# Side-chain replacements in a nanobody against a bacterial cofactor biosynthesis protein

The site on this bacterial dinitrogenase iron-molybdenum cofactor biosynthesis domain-containing protein poses a mixed chemical problem. Aromatic and aliphatic side chains lie among charged and polar groups, so a binder must cover nonpolar surface while making up for the hydrogen bonds of displaced water. All structures and binding effects here are computed, and none is measured.

Target sequence: MKYQPVDPPRVFQVGFRAPVLLRDCARIELAPDEQVTFVTNSGAEYDVVRKDWGFYATPSLNGRLQQFGLRAVLVRNELAKFYILLVESGKEAAFQQYVEQEGLKLICWLDSTSALKRLQNLILET

Starting nanobody: EVQLVESGGGLVQAGGSLRLSCAASGFTISDFQTTWYRQAPGKEREWVAAIFTNGGTVYADSVKGRFTISRDNSKNTVYLQMNSLKPEDTAVYYCNVWVSLGLGDYLEYWGQGTQVTVSS

This is the structural model for those sequences.
Amino acid sequence: MKYQPVDPPRVFQVGFRAPVLLRDCARIELAPDEQVTFVTNSGAEYDVVRKDWGFYATPSLNGRLQQFGLRAVLVRNELAKFYILLVESGKEAAFQQYVEQEGLKLICWLDSTSALKRLQNLILET
Amino acid sequence: EVQLVESGGGLVQAGGSLRLSCAASGFTISDFQTTWYRQAPGKEREWVAAIFTNGGTVYADSVKGRFTISRDNSKNTVYLQMNSLKPEDTAVYYCNVWVSLGLGDYLEYWGQGTQVTVSS
């Protein structure tokens, strides 16, 4: 793994109505089969795995990700850009407030086997 | 078509001043964050100063007090006033416009750069 801290961090503004300043702290280059784990201060976590064809962006959505305190959700913004966000279990009210503030459309939660199977059946029917 | 063109670079003696310009076409520069970067030979590109949509500014510690970023909306141009120049300020200076797509998502646009050389 090559870890390249950015010092001082690059600063850029995000958000539309209540903008915040993000600090871009590092670049990380992973070789194939290398992994980095990201954690919150409450102990929720997920990891990213490098492969020679790309990345595993998360652990299993309805398995290990959920066990480690994160819920995946598909959203769309007013520019028709689609995102998967990882919401910390127990912080759904704060997330809903963010959704309203940023004008996001919540499409579906991706954190249960039943939700994922419904999505699969919709796609395969057509 | 989005374009950024830097100008104002050149050779200057230590202690001197230069003003860099970043002229934008194809969009309104005040709608987005503009950031100046620099890259010295053999070094990584580093940010120097930024001006946000609301006019707020931020500076890297190495240039704070010496450099000033500003925007002239009537000319669709962002400036970097560089005072008290030092040999370590020698670099190619790049203008970057950062277009928020929301959520922390963005697109970046870069100019081609302008050379600044500070002689001792």

Positions are numbered sequentially along each chain. Initially, the binder's framework residues Y37 and W47 meet target R10, while Q33 in CDR1 and F52 and T53 in CDR2 engage the target strand around V11 and Q13. CDR3 reaches target F12, N77 and a largely nonpolar patch of Y83, L85, Y98 and L104.

## 1. G102I and L103I

The model suggests that G102I with L103I lowers affinity relative to the starting design. In CDR3, G102 originally grazes target F16 and Y83, and binder L103 rests on the nonpolar patch. The candidate has no reliable pose. Adjacent β-branched residues may restrict the loop, but their effects cannot be separated.

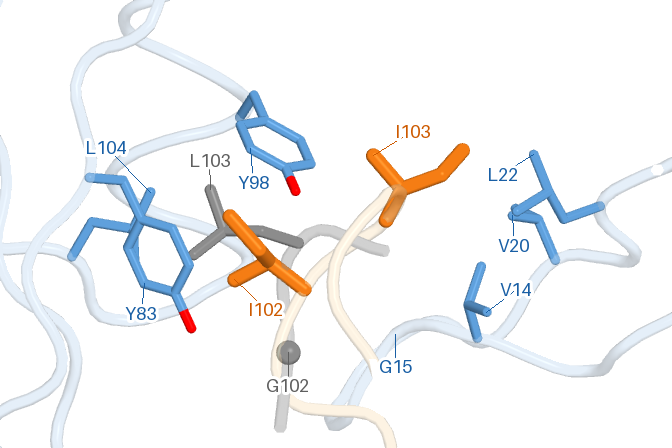
G102I and L103I near target G15, Y83, Y98 and L104, with old side chains gray, new ones orange and target residues blue. In every panel, a dashed line is a polar contact in that particular model; a bond that most other predictions lack is treated as absent in the text.

## 2. L103F

Swapping in L103F is predicted to give a weaker binder. Leucine contacts target Y83, L85, Y98 and L104, whereas the phenylalanine candidate cannot be placed with confidence. Extra hydrophobic bulk apparently does not help by itself, and the starting design stays.

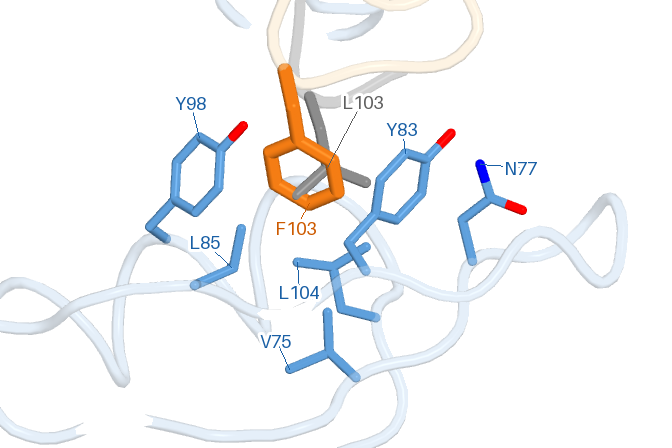
L103F beside target Y83, L85, Y98 and L104.

## 3. S100N and G104V

S100N with G104V is likely an improvement in modelled binding. In CDR3, serine only skims the target, but asparagine lies against target V14, G15 and F16 and hydrogen-bonds to the G15 backbone. Valine, like glycine, merely brushes target V14 and L22.

Binder L103 gains a backbone hydrogen bond with target G15 and trades target L85 for E102, while binder Y106 reaches target V14. The amide plausibly anchors the loop, although valine may also shape it. This becomes the best design so far.

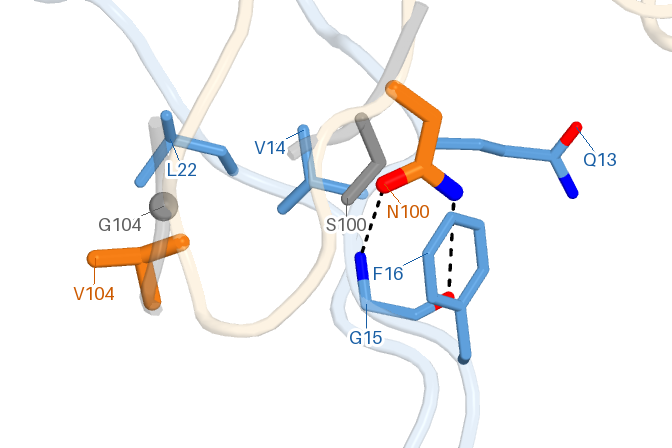
S100N and G104V with target V14, G15, F16 and L22.

## 4. V99F, N100G and V104G

The model suggests that V99F, N100G and V104G leave affinity far lower. Binder V99 has no consistent target contact, but N100G removes the amide that bonds to target G15. No dependable pose emerges, perhaps because the glycines also loosen CDR3.

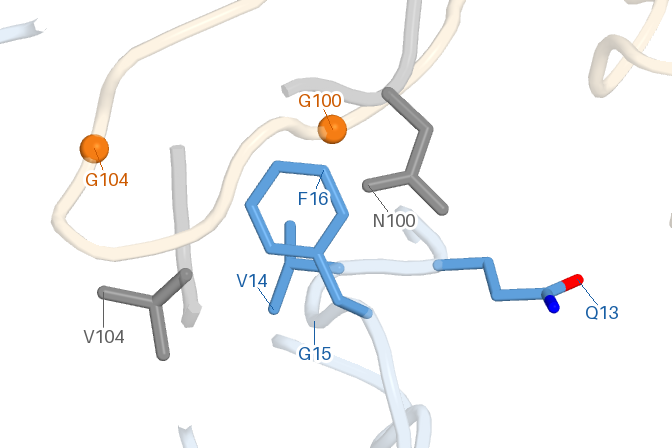
N100G and V104G near target Q13, V14, G15 and F16.

## 5. Q33N and D105Y

Swapping in Q33N and D105Y is expected to weaken binding greatly. Binder Q33 hydrogen-bonds to the target backbone at V11 and Q13, and binder D105 to target Y83. The candidate's placement is uncertain, but a shorter amide and a bulky ring could each disrupt these bonds.

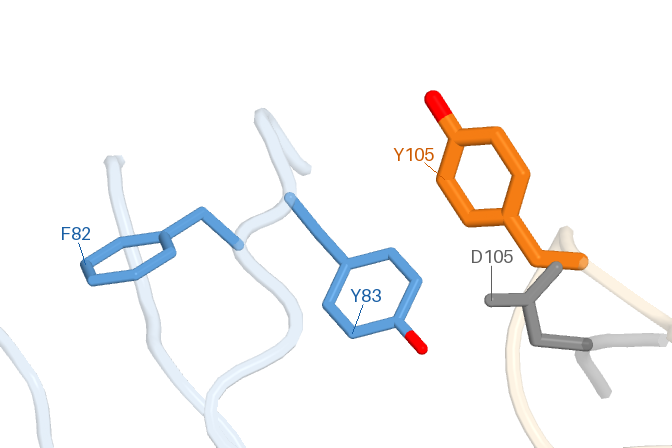
D105Y, overlaid on the earlier design's pose, beside target F82 and Y83.

## 6. N100D, L101I and L103I

Combining N100D, L101I and L103I is likely a large setback for predicted binding. The original residues hydrogen-bond to target G15 and N77, and the new contacts are unresolved. Aspartate lacks asparagine's side-chain donor, and β-branching may distort the backbone through which both leucines bond.

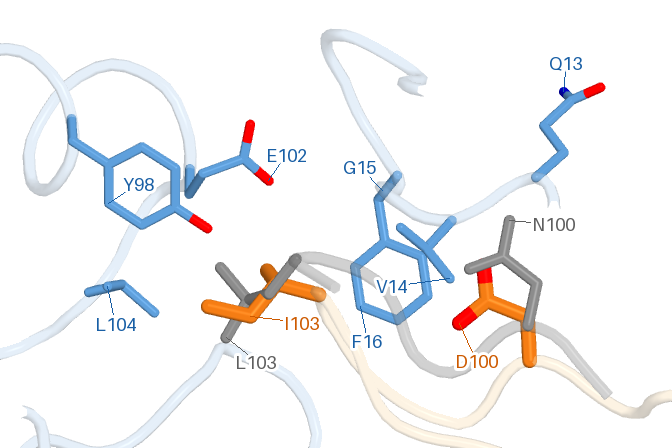
N100D and L103I with target G15, F16, Y98 and L104.

## 7. W98A

The model suggests that W98A raises affinity substantially. Alanine at this CDR3 position still contacts target F12, as tryptophan does. Elsewhere, binder E44 gains contact with target Q4, binder W47 hydrogen-bonds to the target P8 backbone, and binder E108 meets target F12. Removing the bulky indole probably lets the framework settle closer. This is now the best design so far.

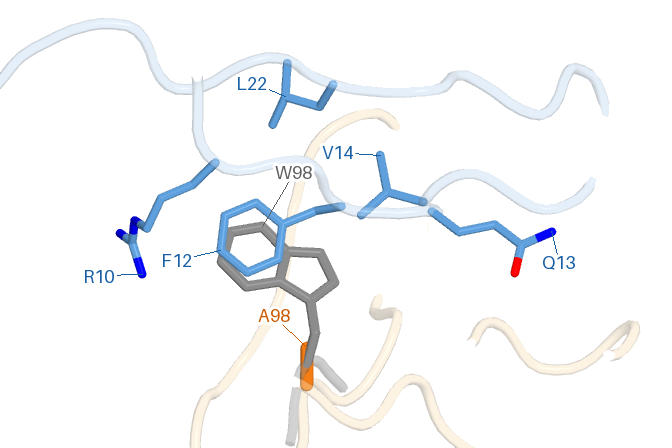
W98A beside target R10, F12 and V14.

## 8. F52L, N100M and Y106G

Swapping in F52L, N100M and Y106G gives a far weaker predicted binder. Beforehand, binder F52 covers target V11, Q13 and L21, and binder Y106 covers target F12, V14 and L22. Both rings disappear along with the amide bonded to target G15. Without a trustworthy pose, any of these losses could be responsible.

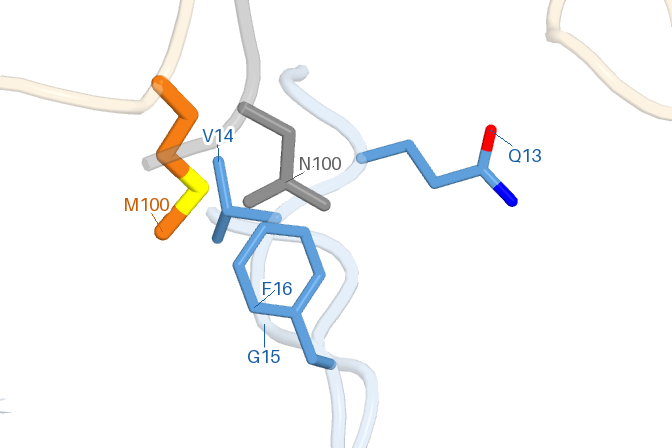
N100M, overlaid on the earlier design's pose, near target V14, G15 and F16.

## 9. N100R and L101E

N100R with L101E is computed to be a major setback. Binder N100 fits against target V14 to F16, and the binder's L101 backbone bonds to target N77. The candidate finds no well-defined position. Long, charged side chains may be costly to bury here.

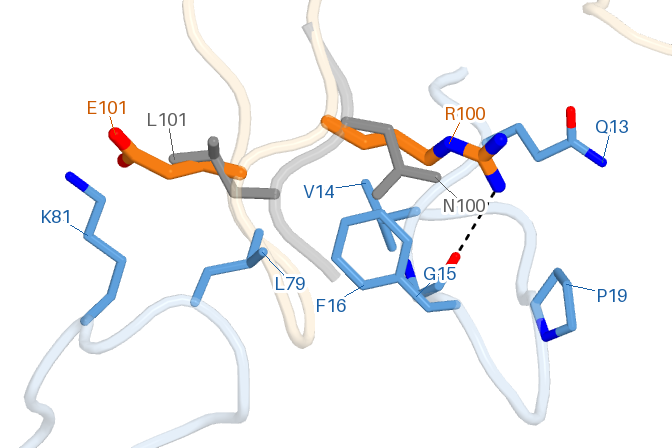
N100R and L101E with target G15, F16, L79 and K81.

## 10. L103F, V104I and Y106R

The model suggests that L103F, V104I and Y106R leave affinity much lower. Phenylalanine keeps leucine's contacts and adds target L85, while isoleucine touches the target only lightly. Arginine retains target F12 and forms a salt bridge with target D24, but loses V14 and L22 and approaches the target's positively charged R10.

Binder G102 gains a backbone bond with target F16, while binder T53 loses its backbone bond to target Q13 and binder N100 its packing against target G15. Repulsion and lost packing may outweigh the gains, though no replacement is isolated.

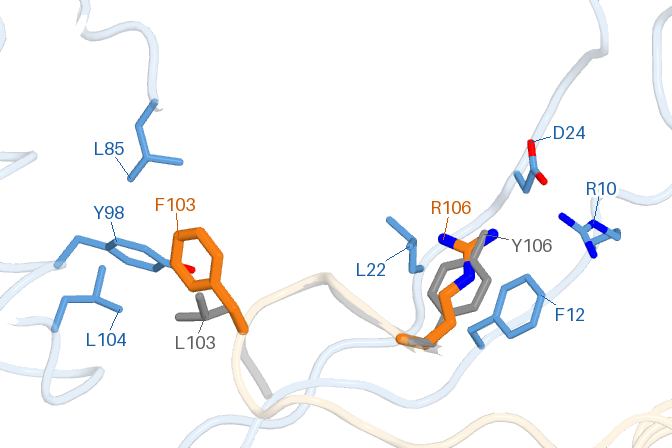
L103F and Y106R with target R10, F12, D24, L85 and Y98.

## 11. F52Y and N54Q

Swapping in F52Y and N54Q is predicted to leave an about equally good binder. In CDR2, tyrosine keeps target Q13 but loses V11 and L21. Glutamine hydrogen-bonds to target Q13, where asparagine has no stable contact. These changes may offset each other, and neither is kept.

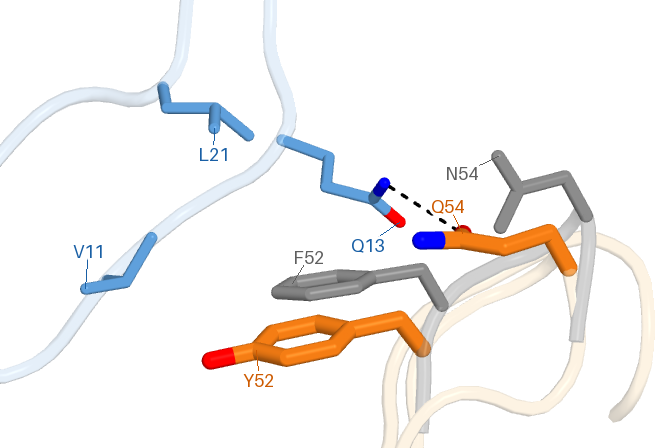
F52Y and N54Q beside target V11, Q13 and L21.

## 12. L103M

L103M is likely a wash for modelled affinity. Methionine preserves the backbone bond with target G15 and contacts with target Y83, E102 and L104, exchanging Y98 for N77. Binder E44 loses a hydrogen bond to target Q4. The patch seems to tolerate a flexible nonpolar chain, but the best design so far stands.

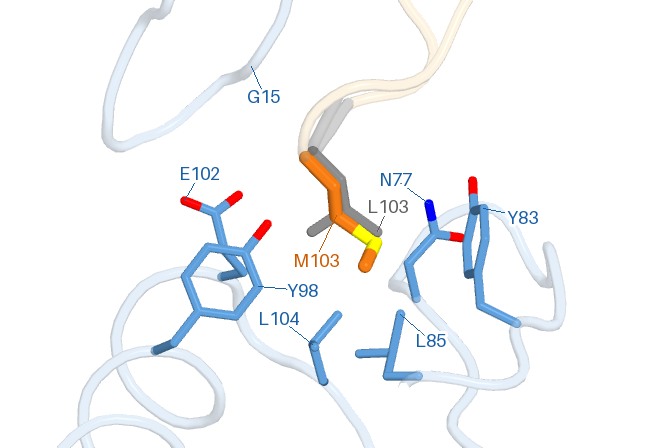
L103M among target N77, Y83, Y98, E102 and L104.

## 13. F52S

The model suggests that F52S sharply lowers affinity. Phenylalanine spans target V11, Q13 and L21, whereas serine only grazes Q13. Because this replacement comes alone, it points to a need for a large side chain covering this strand surface.

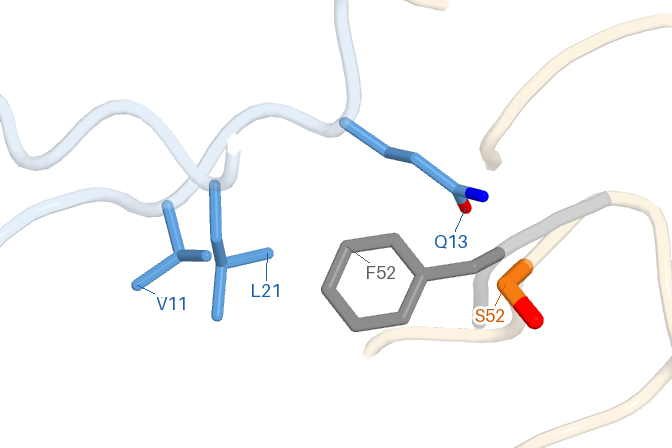
F52S beside target V11, Q13 and L21.

## 14. N54D, V58L and L103M

Swapping in N54D, V58L and L103M is expected to give a stronger binder. In CDR2, position 54 still lacks a steady partner, while leucine turns valine's glancing contact with target V11 into packing. Methionine again trades target Y98 for N77. Since L103M alone is neutral, V58L is a plausible contributor, though an effect of N54D or of the combination remains possible. All three are carried forward.

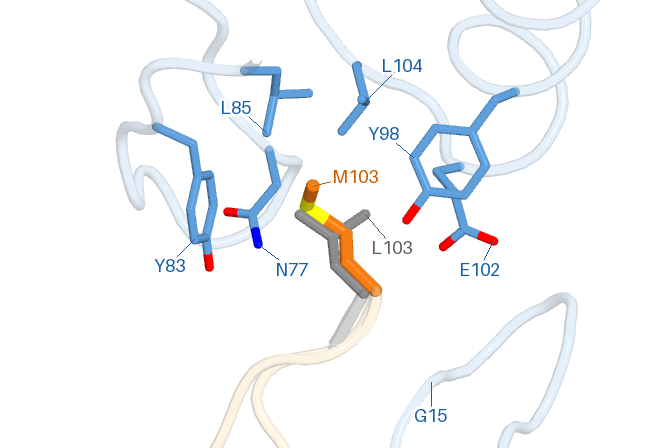
L103M with target G15, N77, Y83, E102 and L104.

## 15. Q33A, A98M and Y106M

Together, Q33A, A98M and Y106M are likely a severe setback for computed affinity. Alanine loses glutamine's hydrogen bonds to the target backbone at V11 and Q13. Both methionines maintain contact with target F12, but binder position 106 gives up target L22. Binder F52, M103 and E108 also lose target L21, E102 and F12, respectively. Missing hydrogen bonds and renewed bulk at position 98 may unseat the interface.

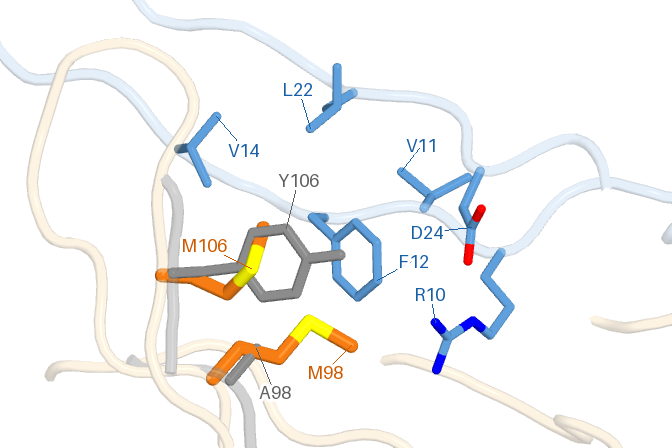
A98M and Y106M near target R10, F12, V14 and L22.

## The resulting design and what the target favors

Candidate 14 is the best overall, with predicted binding far better than at the start. It carries N54D, V58L, W98A, S100N, L103M and G104V.

Final nanobody: EVQLVESGGGLVQAGGSLRLSCAASGFTISDFQTTWYRQAPGKEREWVAAIFTDGGTLYADSVKGRFTISRDNSKNTVYLQMNSLKPEDTAVYYCNVAVNLGMVDYLEYWGQGTQVTVSS

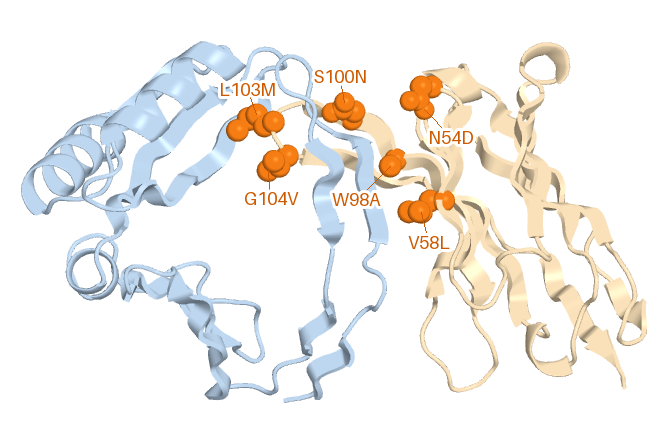
The final complex, with the target pale blue, the binder pale orange and side chains that differ from the start as orange spheres.

The predictions favor a binder that hydrogen-bonds to the target backbone between V11 and G15 and covers the neighboring nonpolar side chains. On the binder, this means amides at 33 and 100, aromatic rings at 52 and 106, a small residue at 98, leucine or methionine at 103, and possibly leucine at 58. Binder Y37, W47 and E108 complete the interface around target R10, and binder D105 bonds to target Y83.

The predictions argue most clearly against tryptophan at binder position 98, serine at 52 and, less strongly, phenylalanine at 103. Combined replacements give more tentative grounds to avoid losing either amide, introducing isoleucine at 101 to 103, or placing positive charge near target R10.